# Reading the interface between a minibinder and ribosomal protein L29

The binder covers a mostly helical surface of 50S ribosomal protein L29 from Bacillales, where leucines and isoleucines lie among charged side chains and a few loop residues. It is a 76-residue minibinder that meets this surface with two helices.

Target sequence: MSEQKLGITEKYSQEILEIENKLRDLENNRVYELSHVKMDGSLATNARQLREMIRKLLYKIDNQLPSINDELASLFQDKKE

Starting binder sequence: SDDELDERLEDILEYIAAAERFRQVLLDMIEDYEAAADEDDEQDKEIIKLLKRFARIVQRQIRRYRRRARRVAALR

Backbone model:
């Protein structure tokens, strides 16, 4: 059993959360825009954006690139005091 | 009004169809990853589980909207 943690879900939690939020928001934008003004993001456009977000996440995982969490931690390293 | 209900129903049905197409994109990604995955690679297993989680979120939304579509259709 691998003992070295490989928690991609923990490391890339912000990217994953953004994708999940957009999956839920896609539905909301579509339904709530029944009045006189159509939303700019068509459903096809939003689906394309989601595909690209997922592809980018997979690329970062496959190449072990820094996550959003890693970049935030780097920004806060000298933030004491 | 009945005209607003007809428009709402058509919008819901269009969303369902587009969401089903997107769910198929996710299923195709899963299939491609499973075909290329190393059976012993724990990272590959995590990626497949993650993609399946995304697909389940989409399926849950589709089921929710199918129920809403049925309710709107019944009101017409």
């Amino acid at each position: 059993m691998s003992e070295q943690k490989l928690g991609i879900t923990e490391k890339y939690s912000q990217e994953i959360l953004e994708i999940e939020n957009k999956l839920r928001d896609l539905e909301n934008n579509r339904v709530y825009e029944l009045s006189h003004v159509k939303m700019d993001g068509s459903l096809a456009t939003n689906a394309r954006q989601l595909r690209e977000m997922i592809r980018k996440l997979l690329y970062k995982i496959d190449n072990q690139l820094p996550s959003i969490n890693d970049e935030l931690a780097s920004l806060f390293q000298d933030k004491k005091e | 009004s009945d005209d607003e209900l007809d428009e709402r129903l058509e919008d819901i049905l269009e969303y369902i169809a587009a969401a089903e197409r997107f769910r198929q994109v996710l299923l195709d990604m899963i299939e491609d990853y499973e075909a290329a995955a190393d059976e012993d690679d724990e990272q590959d297993k995590e990626i497949i589980k993650l993609l399946k989680r995304f697909a389940r979120i989409v399926q849950r939304q589709i089921r929710r909207y199918r129920r809403r579509a049925r309710r709107v259709a019944a009101l017409r």

Structures and outcomes alike are computed, not measured, so every effect on binding is at best an educated guess.

At the start, the binder's first helix sets Phe22 against target Leu23, Ala47 and Leu50. Its second helix sets Phe54 among target Ile16, Ile19, Glu20, Leu23 and Ile54, while binder Arg53 and Arg64 form salt bridges with target Glu20 and Glu27, respectively. Each candidate adds mutations to the parent sequence, meaning the best binder so far.

## Candidate 1

Mutating alanine 18 to leucine and leucine 50 to tryptophan is predicted to destabilize the complex greatly. In the parent sequence, Ala18 touches target Leu43 and Leu50 touches target Ile16. The candidate cannot be placed reliably on the target. Both replacements are larger, so crowding is plausible, though either could be responsible. The parent sequence stays.

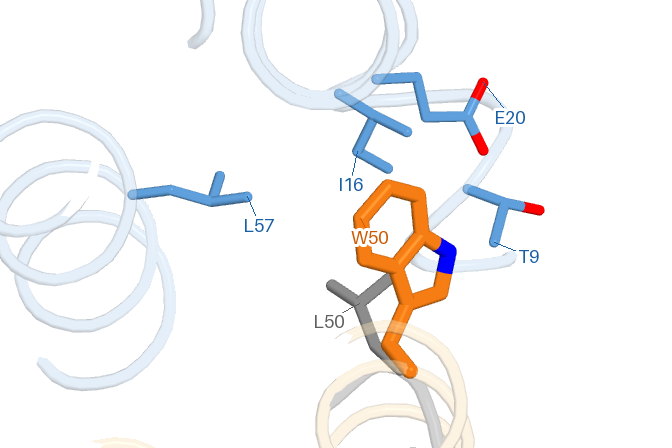
Binder leucine 50 to tryptophan, with the old side chain gray, the new one orange, and target Thr9, Ile16, Glu20 and Leu57 blue. Dashes in these pictures mark polar contacts in a single prediction; the text counts only contacts that most of the models share.

## Candidate 2

With phenylalanine 22 to tryptophan and arginine 76 to leucine, predicted affinity is higher. Binder Trp22 keeps the contacts with target Leu23, Ala47 and Leu50 and also reaches Arg51. The binder's last residue, 76, has no lasting contact in either form, so the broader ring is the likelier cause, although it is not tested alone.

Elsewhere, binder Asp11 gains a hydrogen bond to target His36, Tyr15 meets target Val31 and Glu46 meets target Gly7, while Tyr33 loses its hydrogen bond to target Asp62. Both mutations enter the parent sequence.

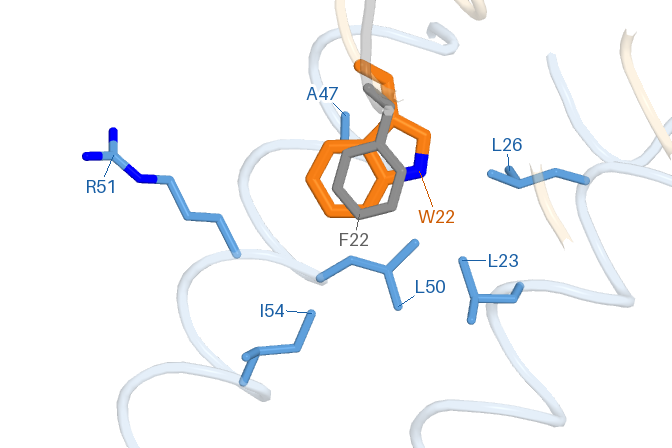
Binder phenylalanine 22 to tryptophan, beside target Leu23, Ala47, Leu50 and Arg51.

## Candidate 3

Glutamate 7 to serine and isoleucine 47 to arginine make the modelled interaction much weaker. Binder Glu7 has no persistent partner, whereas Ile47, on the second helix, rests against target Ile8. No dependable arrangement emerges for the candidate, perhaps because a charged group now occupies a hydrophobic contact. Neither mutation is kept.

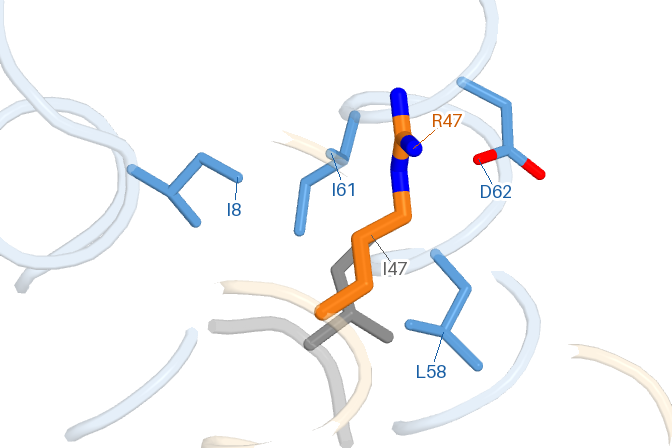
Binder isoleucine 47 to arginine, with target Ile8, Leu58, Ile61 and Asp62.

## Candidate 4

Changing tyrosine 15 to phenylalanine and glutamine 61 to phenylalanine lowers predicted affinity sharply. Binder Tyr15 lies against target Val31, Leu34 and Leu43, and Gln61 against target Leu26 and Glu27. One mutation removes a hydroxyl and the other replaces an amide with a bulky ring. The candidate's placement is too uncertain to show which matters, and it is set aside.

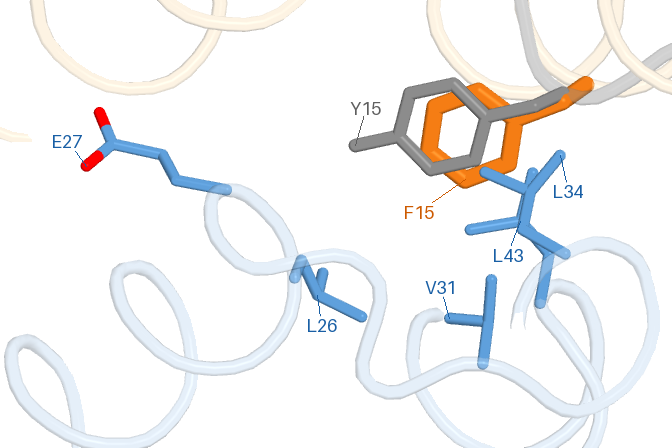
Binder tyrosine 15 to phenylalanine, near target Val31, Leu34 and Leu43.

## Candidate 5

Leucine 51 to phenylalanine, paired with arginine 53 to glutamate, is predicted to destabilize the complex severely. Binder Leu51 only grazes target Ile54, but Arg53 forms a salt bridge with target Glu20. Reversing that charge would set two carboxylates side by side, which may explain why no convincing bound structure appears. The parent sequence is unchanged.

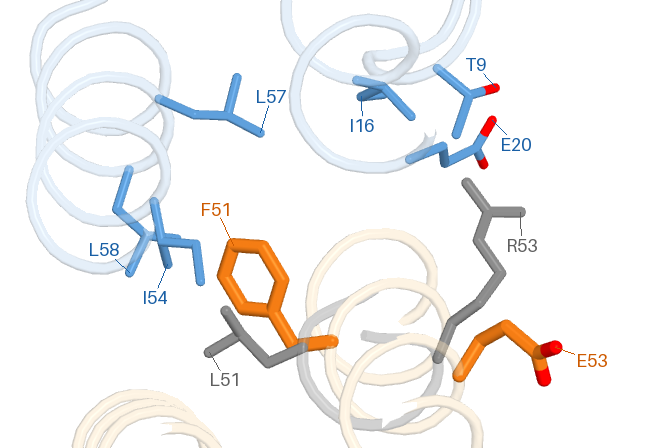
Binder leucine 51 to phenylalanine and arginine 53 to glutamate, with target Ile16, Glu20 and Ile54.

## Candidate 6

After glutamate 46 to tryptophan and arginine 68 to isoleucine, the modelled interaction gets far weaker. Binder Glu46 sits against target Gly7 and Ile8, hydrogen bonding to the backbone of Ile8 and Thr9 and to the Thr9 side chain. Binder Arg68 hydrogen bonds to target Asn29. The candidate has no trustworthy placement, possibly because tryptophan cannot accept hydrogen bonds as a carboxylate does. Both mutations are dropped.

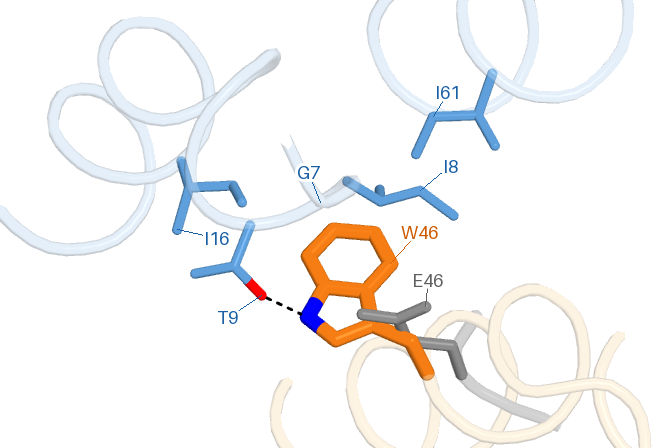
Binder glutamate 46 to tryptophan, beside target Gly7, Ile8 and Thr9.

## Candidate 7

This candidate combines alanine 18 to leucine with arginine 53 to glutamine, and its predicted affinity is much lower. Leucine adds bulk where alanine meets target Leu43, and neutral glutamine cannot keep the salt bridge to target Glu20. Either could explain the poorly defined complex. The parent sequence keeps its alanine and arginine.

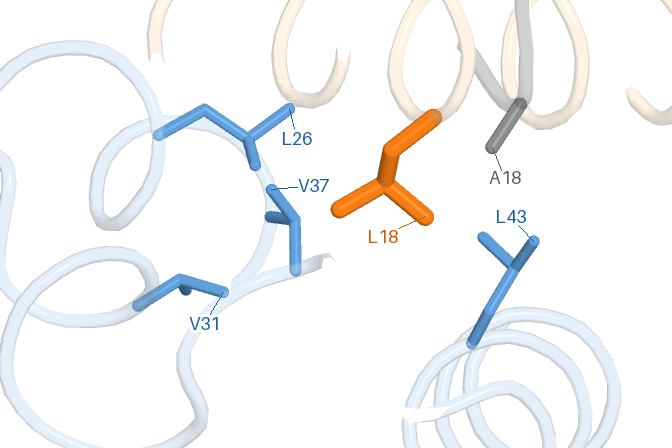
Binder alanine 18 to leucine, with target Leu26, Val31, Val37 and Leu43.

## Candidate 8

Methionine 29 to glutamine and isoleucine 47 to methionine greatly weaken the modelled interaction. Binder Met29 lies along target Arg51, and Ile47 against target Ile8. Glutamine adds polarity and methionine gives up a branched shape, so packing may suffer at either site. There is no reliable structure to confirm this, and the candidate is discarded.

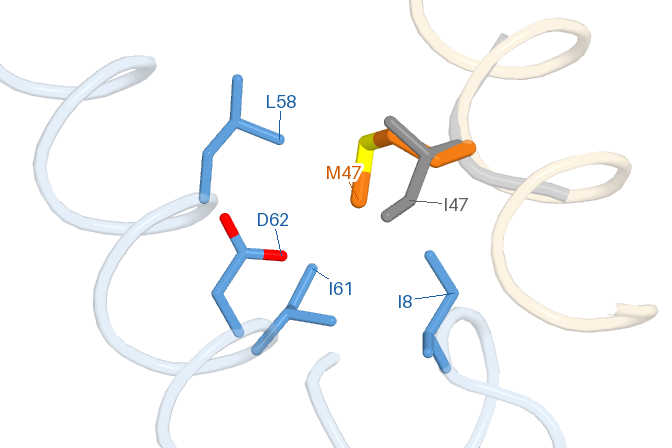
Binder isoleucine 47 to methionine, overlaid on the parent's pose near target Ile8, Leu58 and Ile61.

## Candidate 9

With tyrosine 15 to tryptophan and arginine 60 to tyrosine, predicted affinity falls steeply. Binder Trp15 keeps target Leu43 and picks up Leu26, but leaves Val31 and Leu34. Binder Arg60 only brushes target Glu27, and Tyr60 finds no stable partner.

The binder also loses the Asp11 hydrogen bond to target His36, Trp22 packing with target Leu23 and Gln61 packing with target Glu27. The larger ring at 15 may shift the wider interface. Neither mutation carries forward.

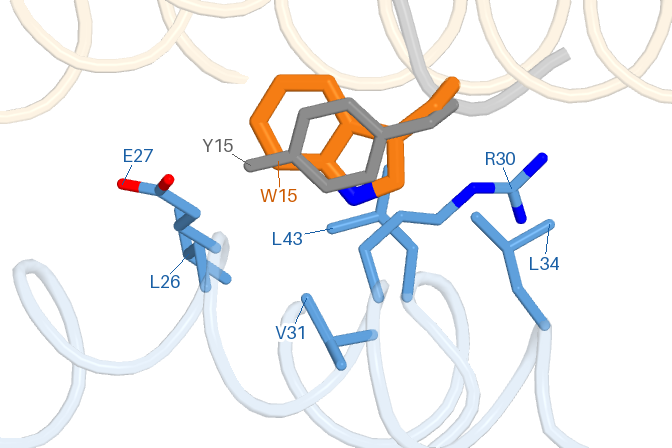
Binder tyrosine 15 to tryptophan, among target Leu26, Val31, Leu34 and Leu43.

## Candidate 10

Mutating phenylalanine 54 to histidine and arginine 64 to glutamine is predicted to destabilize the complex strongly. Binder Phe54 covers the hydrophobic patch of target Ile16, Ile19, Leu23 and Ile54, and Arg64 pairs with target Glu27. A smaller, polar ring probably suits that patch poorly, and glutamine removes the charge. The candidate finds no clear position and is rejected.

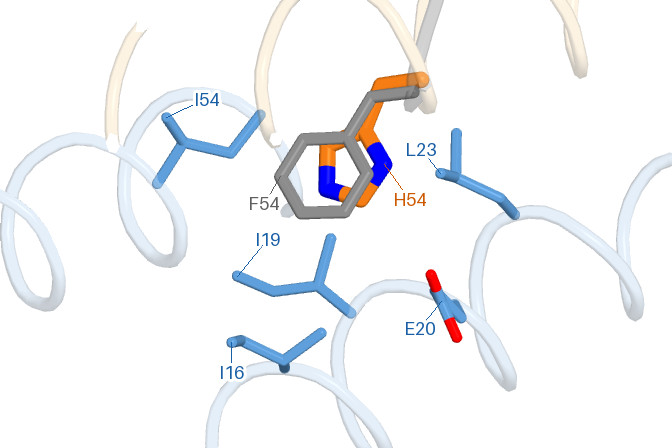
Binder phenylalanine 54 to histidine, overlaid on the parent's pose among target Ile16, Ile19, Leu23 and Ile54.

## Candidate 11

Methionine 29 to valine and arginine 60 to lysine give a much lower predicted affinity. Lysine preserves the charge at a marginal contact with target Glu27. Valine is shorter than methionine and less comfortable in a helix, so lost packing against target Arg51 is a reasonable suspicion, though the bound geometry is unresolved. The parent sequence stands.

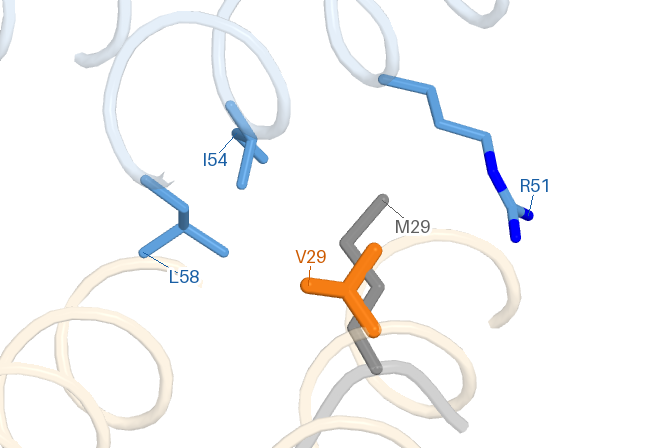
Binder methionine 29 to valine, with target Arg51, Ile54 and Leu58.

## Candidate 12

Following arginine 53 to tyrosine and glutamine 61 to phenylalanine, the modelled interaction is far weaker. Binder Tyr53 touches and hydrogen bonds to target Glu20, but the salt bridge is gone. Phe61 meets target Leu26 and Glu27, as glutamine does.

Binder Tyr33 regains its bond to target Asp62 and Tyr65 packs against target Asn29, while Glu46 leaves target Gly7 and Phe54 leaves target Glu20. Together with the glutamate and glutamine variants, this suggests that position 53 needs its positive charge. The candidate is not kept.

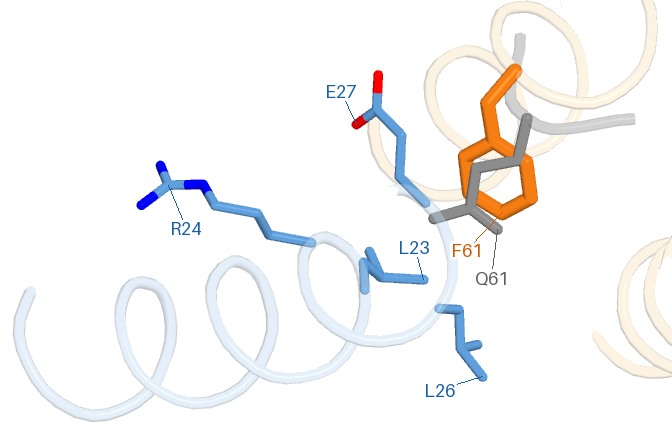
Binder glutamine 61 to phenylalanine, beside target Leu23, Arg24, Leu26 and Glu27.

## Candidate 13

Isoleucine 47 to glutamine and glutamine 61 to leucine are predicted to destabilize the complex markedly. The pair puts a polar amide where isoleucine meets target Ile8, and a hydrocarbon where glutamine meets target Leu26 and Glu27. Either may be a mismatch in polarity, but the new contacts cannot be assigned with confidence. Both mutations are left behind.

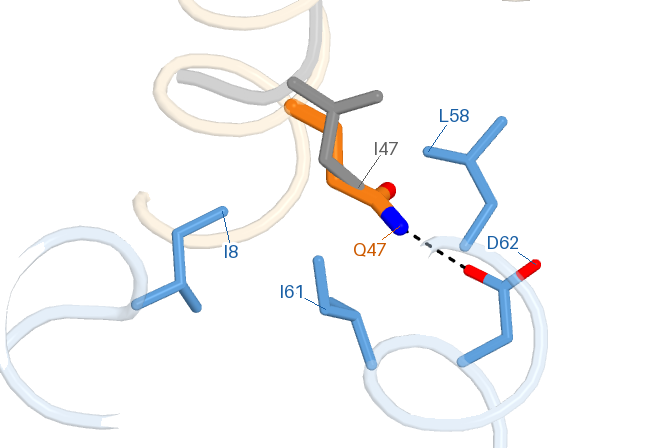
Binder isoleucine 47 to glutamine, near target Ile8, Leu58, Ile61 and Asp62.

## Candidate 14

Changing tryptophan 22 to phenylalanine and arginine 64 to valine leaves predicted affinity far lower. Binder Phe22 holds target Leu50 and Arg51 but loses Leu23 and Ala47, and Val64 gives up the salt bridge to target Glu27. Binder Val25 gains packing with target Arg51, and Gln61 a hydrogen bond to the backbone of target Glu27, apparently without compensating. Both mutations may contribute, and neither is retained.

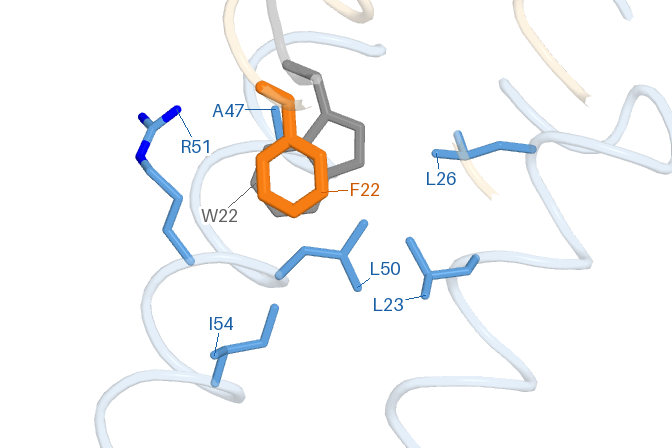
Binder tryptophan 22 to phenylalanine, with target Leu23, Ala47, Leu50 and Arg51.

## Candidate 15

With tyrosine 33 to phenylalanine and isoleucine 47 to glutamate, the modelled interaction weakens drastically. Binder Tyr33 scarcely reaches target Asp62, so suspicion falls on the charge introduced beside target Ile8. As with arginine, methionine and glutamine at 47, no credible complex results. Isoleucine's shape may therefore matter along with its hydrophobicity, though each replacement comes with another mutation. The parent sequence remains.

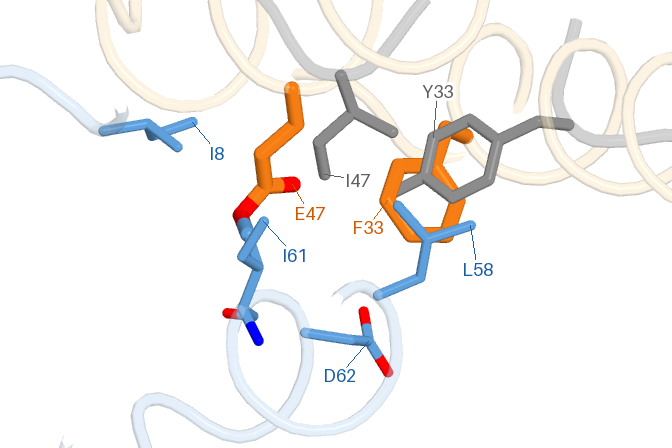
Binder isoleucine 47 to glutamate and tyrosine 33 to phenylalanine, near target Ile8, Ile61 and Asp62.

## Candidate 16

Leucine 50 to glycine and isoleucine 57 to leucine lower predicted affinity greatly. Binder Leu50 contacts target Ile16, and Ile57 contacts target Glu20 and Leu23. Glycine removes a packing side chain and may loosen the second helix, making it the more obvious suspect. The candidate's position is indeterminate, and it goes no further.

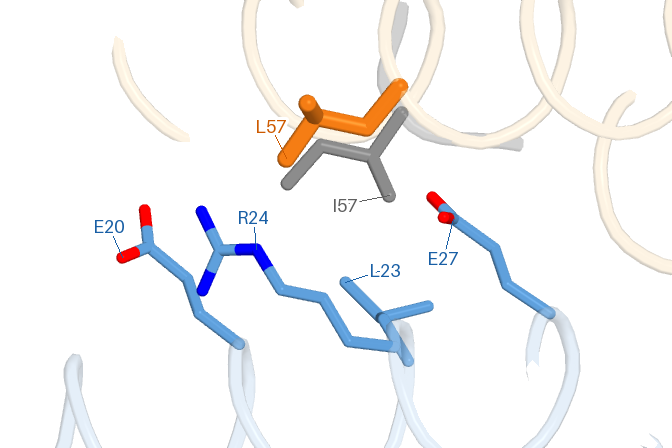
Binder isoleucine 57 to leucine, overlaid on the parent's pose beside target Glu20, Leu23 and Arg24.

## Candidate 17

Together, glutamine 43 to valine and glutamate 46 to valine are predicted to destabilize the complex substantially. Binder Gln43 rests against target Ile8 and Ile61, while Glu46 hydrogen bonds to target Ile8 and Thr9. Like tryptophan, valine cannot reproduce those bonds, which may be why no well-defined complex forms. The parent sequence is retained.

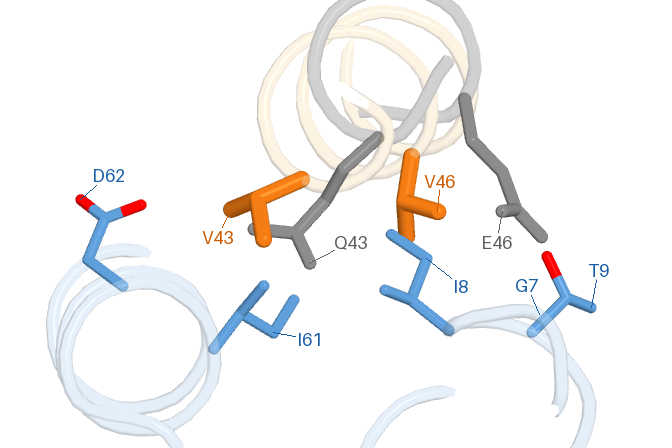
Binder glutamate 46 to valine and glutamine 43 to valine, overlaid on the parent's pose near target Ile8, Thr9 and Ile61.

## Candidate 18

Tyrosine 65 to glycine and arginine 68 to histidine make the modelled interaction stronger. Binder Tyr65 lies against target Glu27 and Leu34 and hydrogen bonds to the Glu27 backbone and to Asn29. Binder Arg68 also bonds to target Asn29. Neither replacement keeps a lasting contact.

Instead, binder Arg60 and Arg64 now pack against target Glu27, and Arg64 gains a hydrogen bond to target Asn28. Removing bulk may let these arginines settle closer, although the effects of the two mutations cannot be separated. Both join the parent sequence.

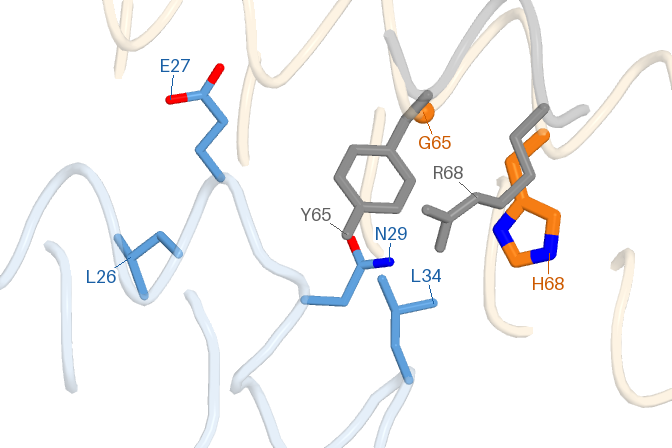
Binder tyrosine 65 to glycine and arginine 68 to histidine, with target Glu27, Asn29 and Leu34.

## Candidate 19

After tyrosine 15 to phenylalanine and glycine 65 to serine, predicted affinity is much lower. In the current parent sequence, Tyr15 hydrogen bonds to the backbone of target Leu26. Phe15 lacks the hydroxyl, and its ring trades target Val31 and Leu34 for Leu26, Glu27 and Arg30, keeping Leu43.

Binder Ser65 gains a hydrogen bond to target Glu27, but Glu46 loses its bond to target Thr9 and Arg64 its bond to target Asn28. The tyrosine hydroxyl may orient the ring, and serine may disturb the arrangement around target Glu27. Neither mutation is adopted.

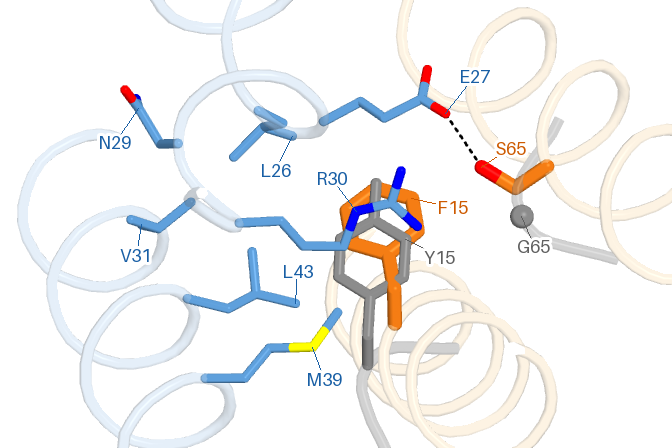
Binder tyrosine 15 to phenylalanine and glycine 65 to serine, near target Leu26, Glu27, Arg30 and Leu43.

## The resulting design

The best design is candidate 18, whose predicted affinity is far higher than that of the starting binder. It carries phenylalanine 22 to tryptophan, tyrosine 65 to glycine, arginine 68 to histidine and arginine 76 to leucine.

Final binder sequence: SDDELDERLEDILEYIAAAERWRQVLLDMIEDYEAAADEDDEQDKEIIKLLKRFARIVQRQIRRGRRHARRVAALL

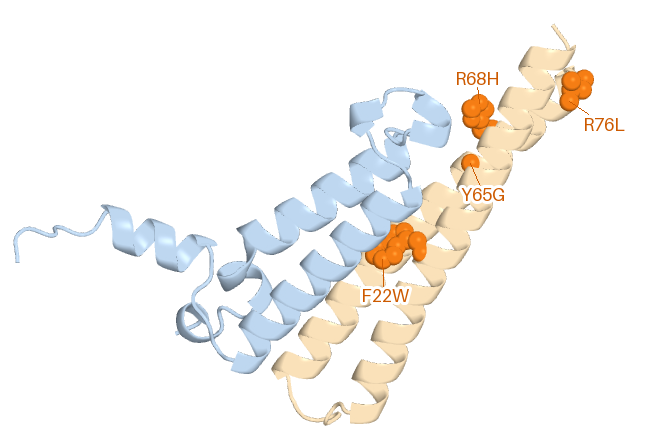
The whole final complex, with the target pale blue, the binder pale orange, and side chains that differ from the start as orange spheres.

## What this target wants from a binder

Because the mutations come in pairs, preferences at single positions are inferences. The predictions favor aromatic anchors on the binder: Trp22 against target Leu23, Ala47, Leu50 and Arg51; Phe54 over target Ile16, Ile19, Leu23 and Ile54; and Tyr15 against target Val31, Leu34 and Leu43, with its hydroxyl bonded to the Leu26 backbone. Around these, they favor a small Ala18 and hydrophobic Met29, Ile47 and Leu50.

They also favor matched polar groups: binder Arg53 opposite target Glu20, Arg60 and Arg64 around target Glu27, Gln61 beside target Leu26 and Glu27, and Glu46 bonded to target Ile8 and Thr9. At binder positions 65 and 68, the smaller glycine and histidine are preferred as a pair, despite giving up direct contacts.

The predictions argue against enlarging binder Ala18, exchanging Tyr15 for phenylalanine or tryptophan, making the hydrophobic contacts smaller or more polar, replacing Ile47 even with methionine, and removing the charge from Glu46, Arg53 or Arg64.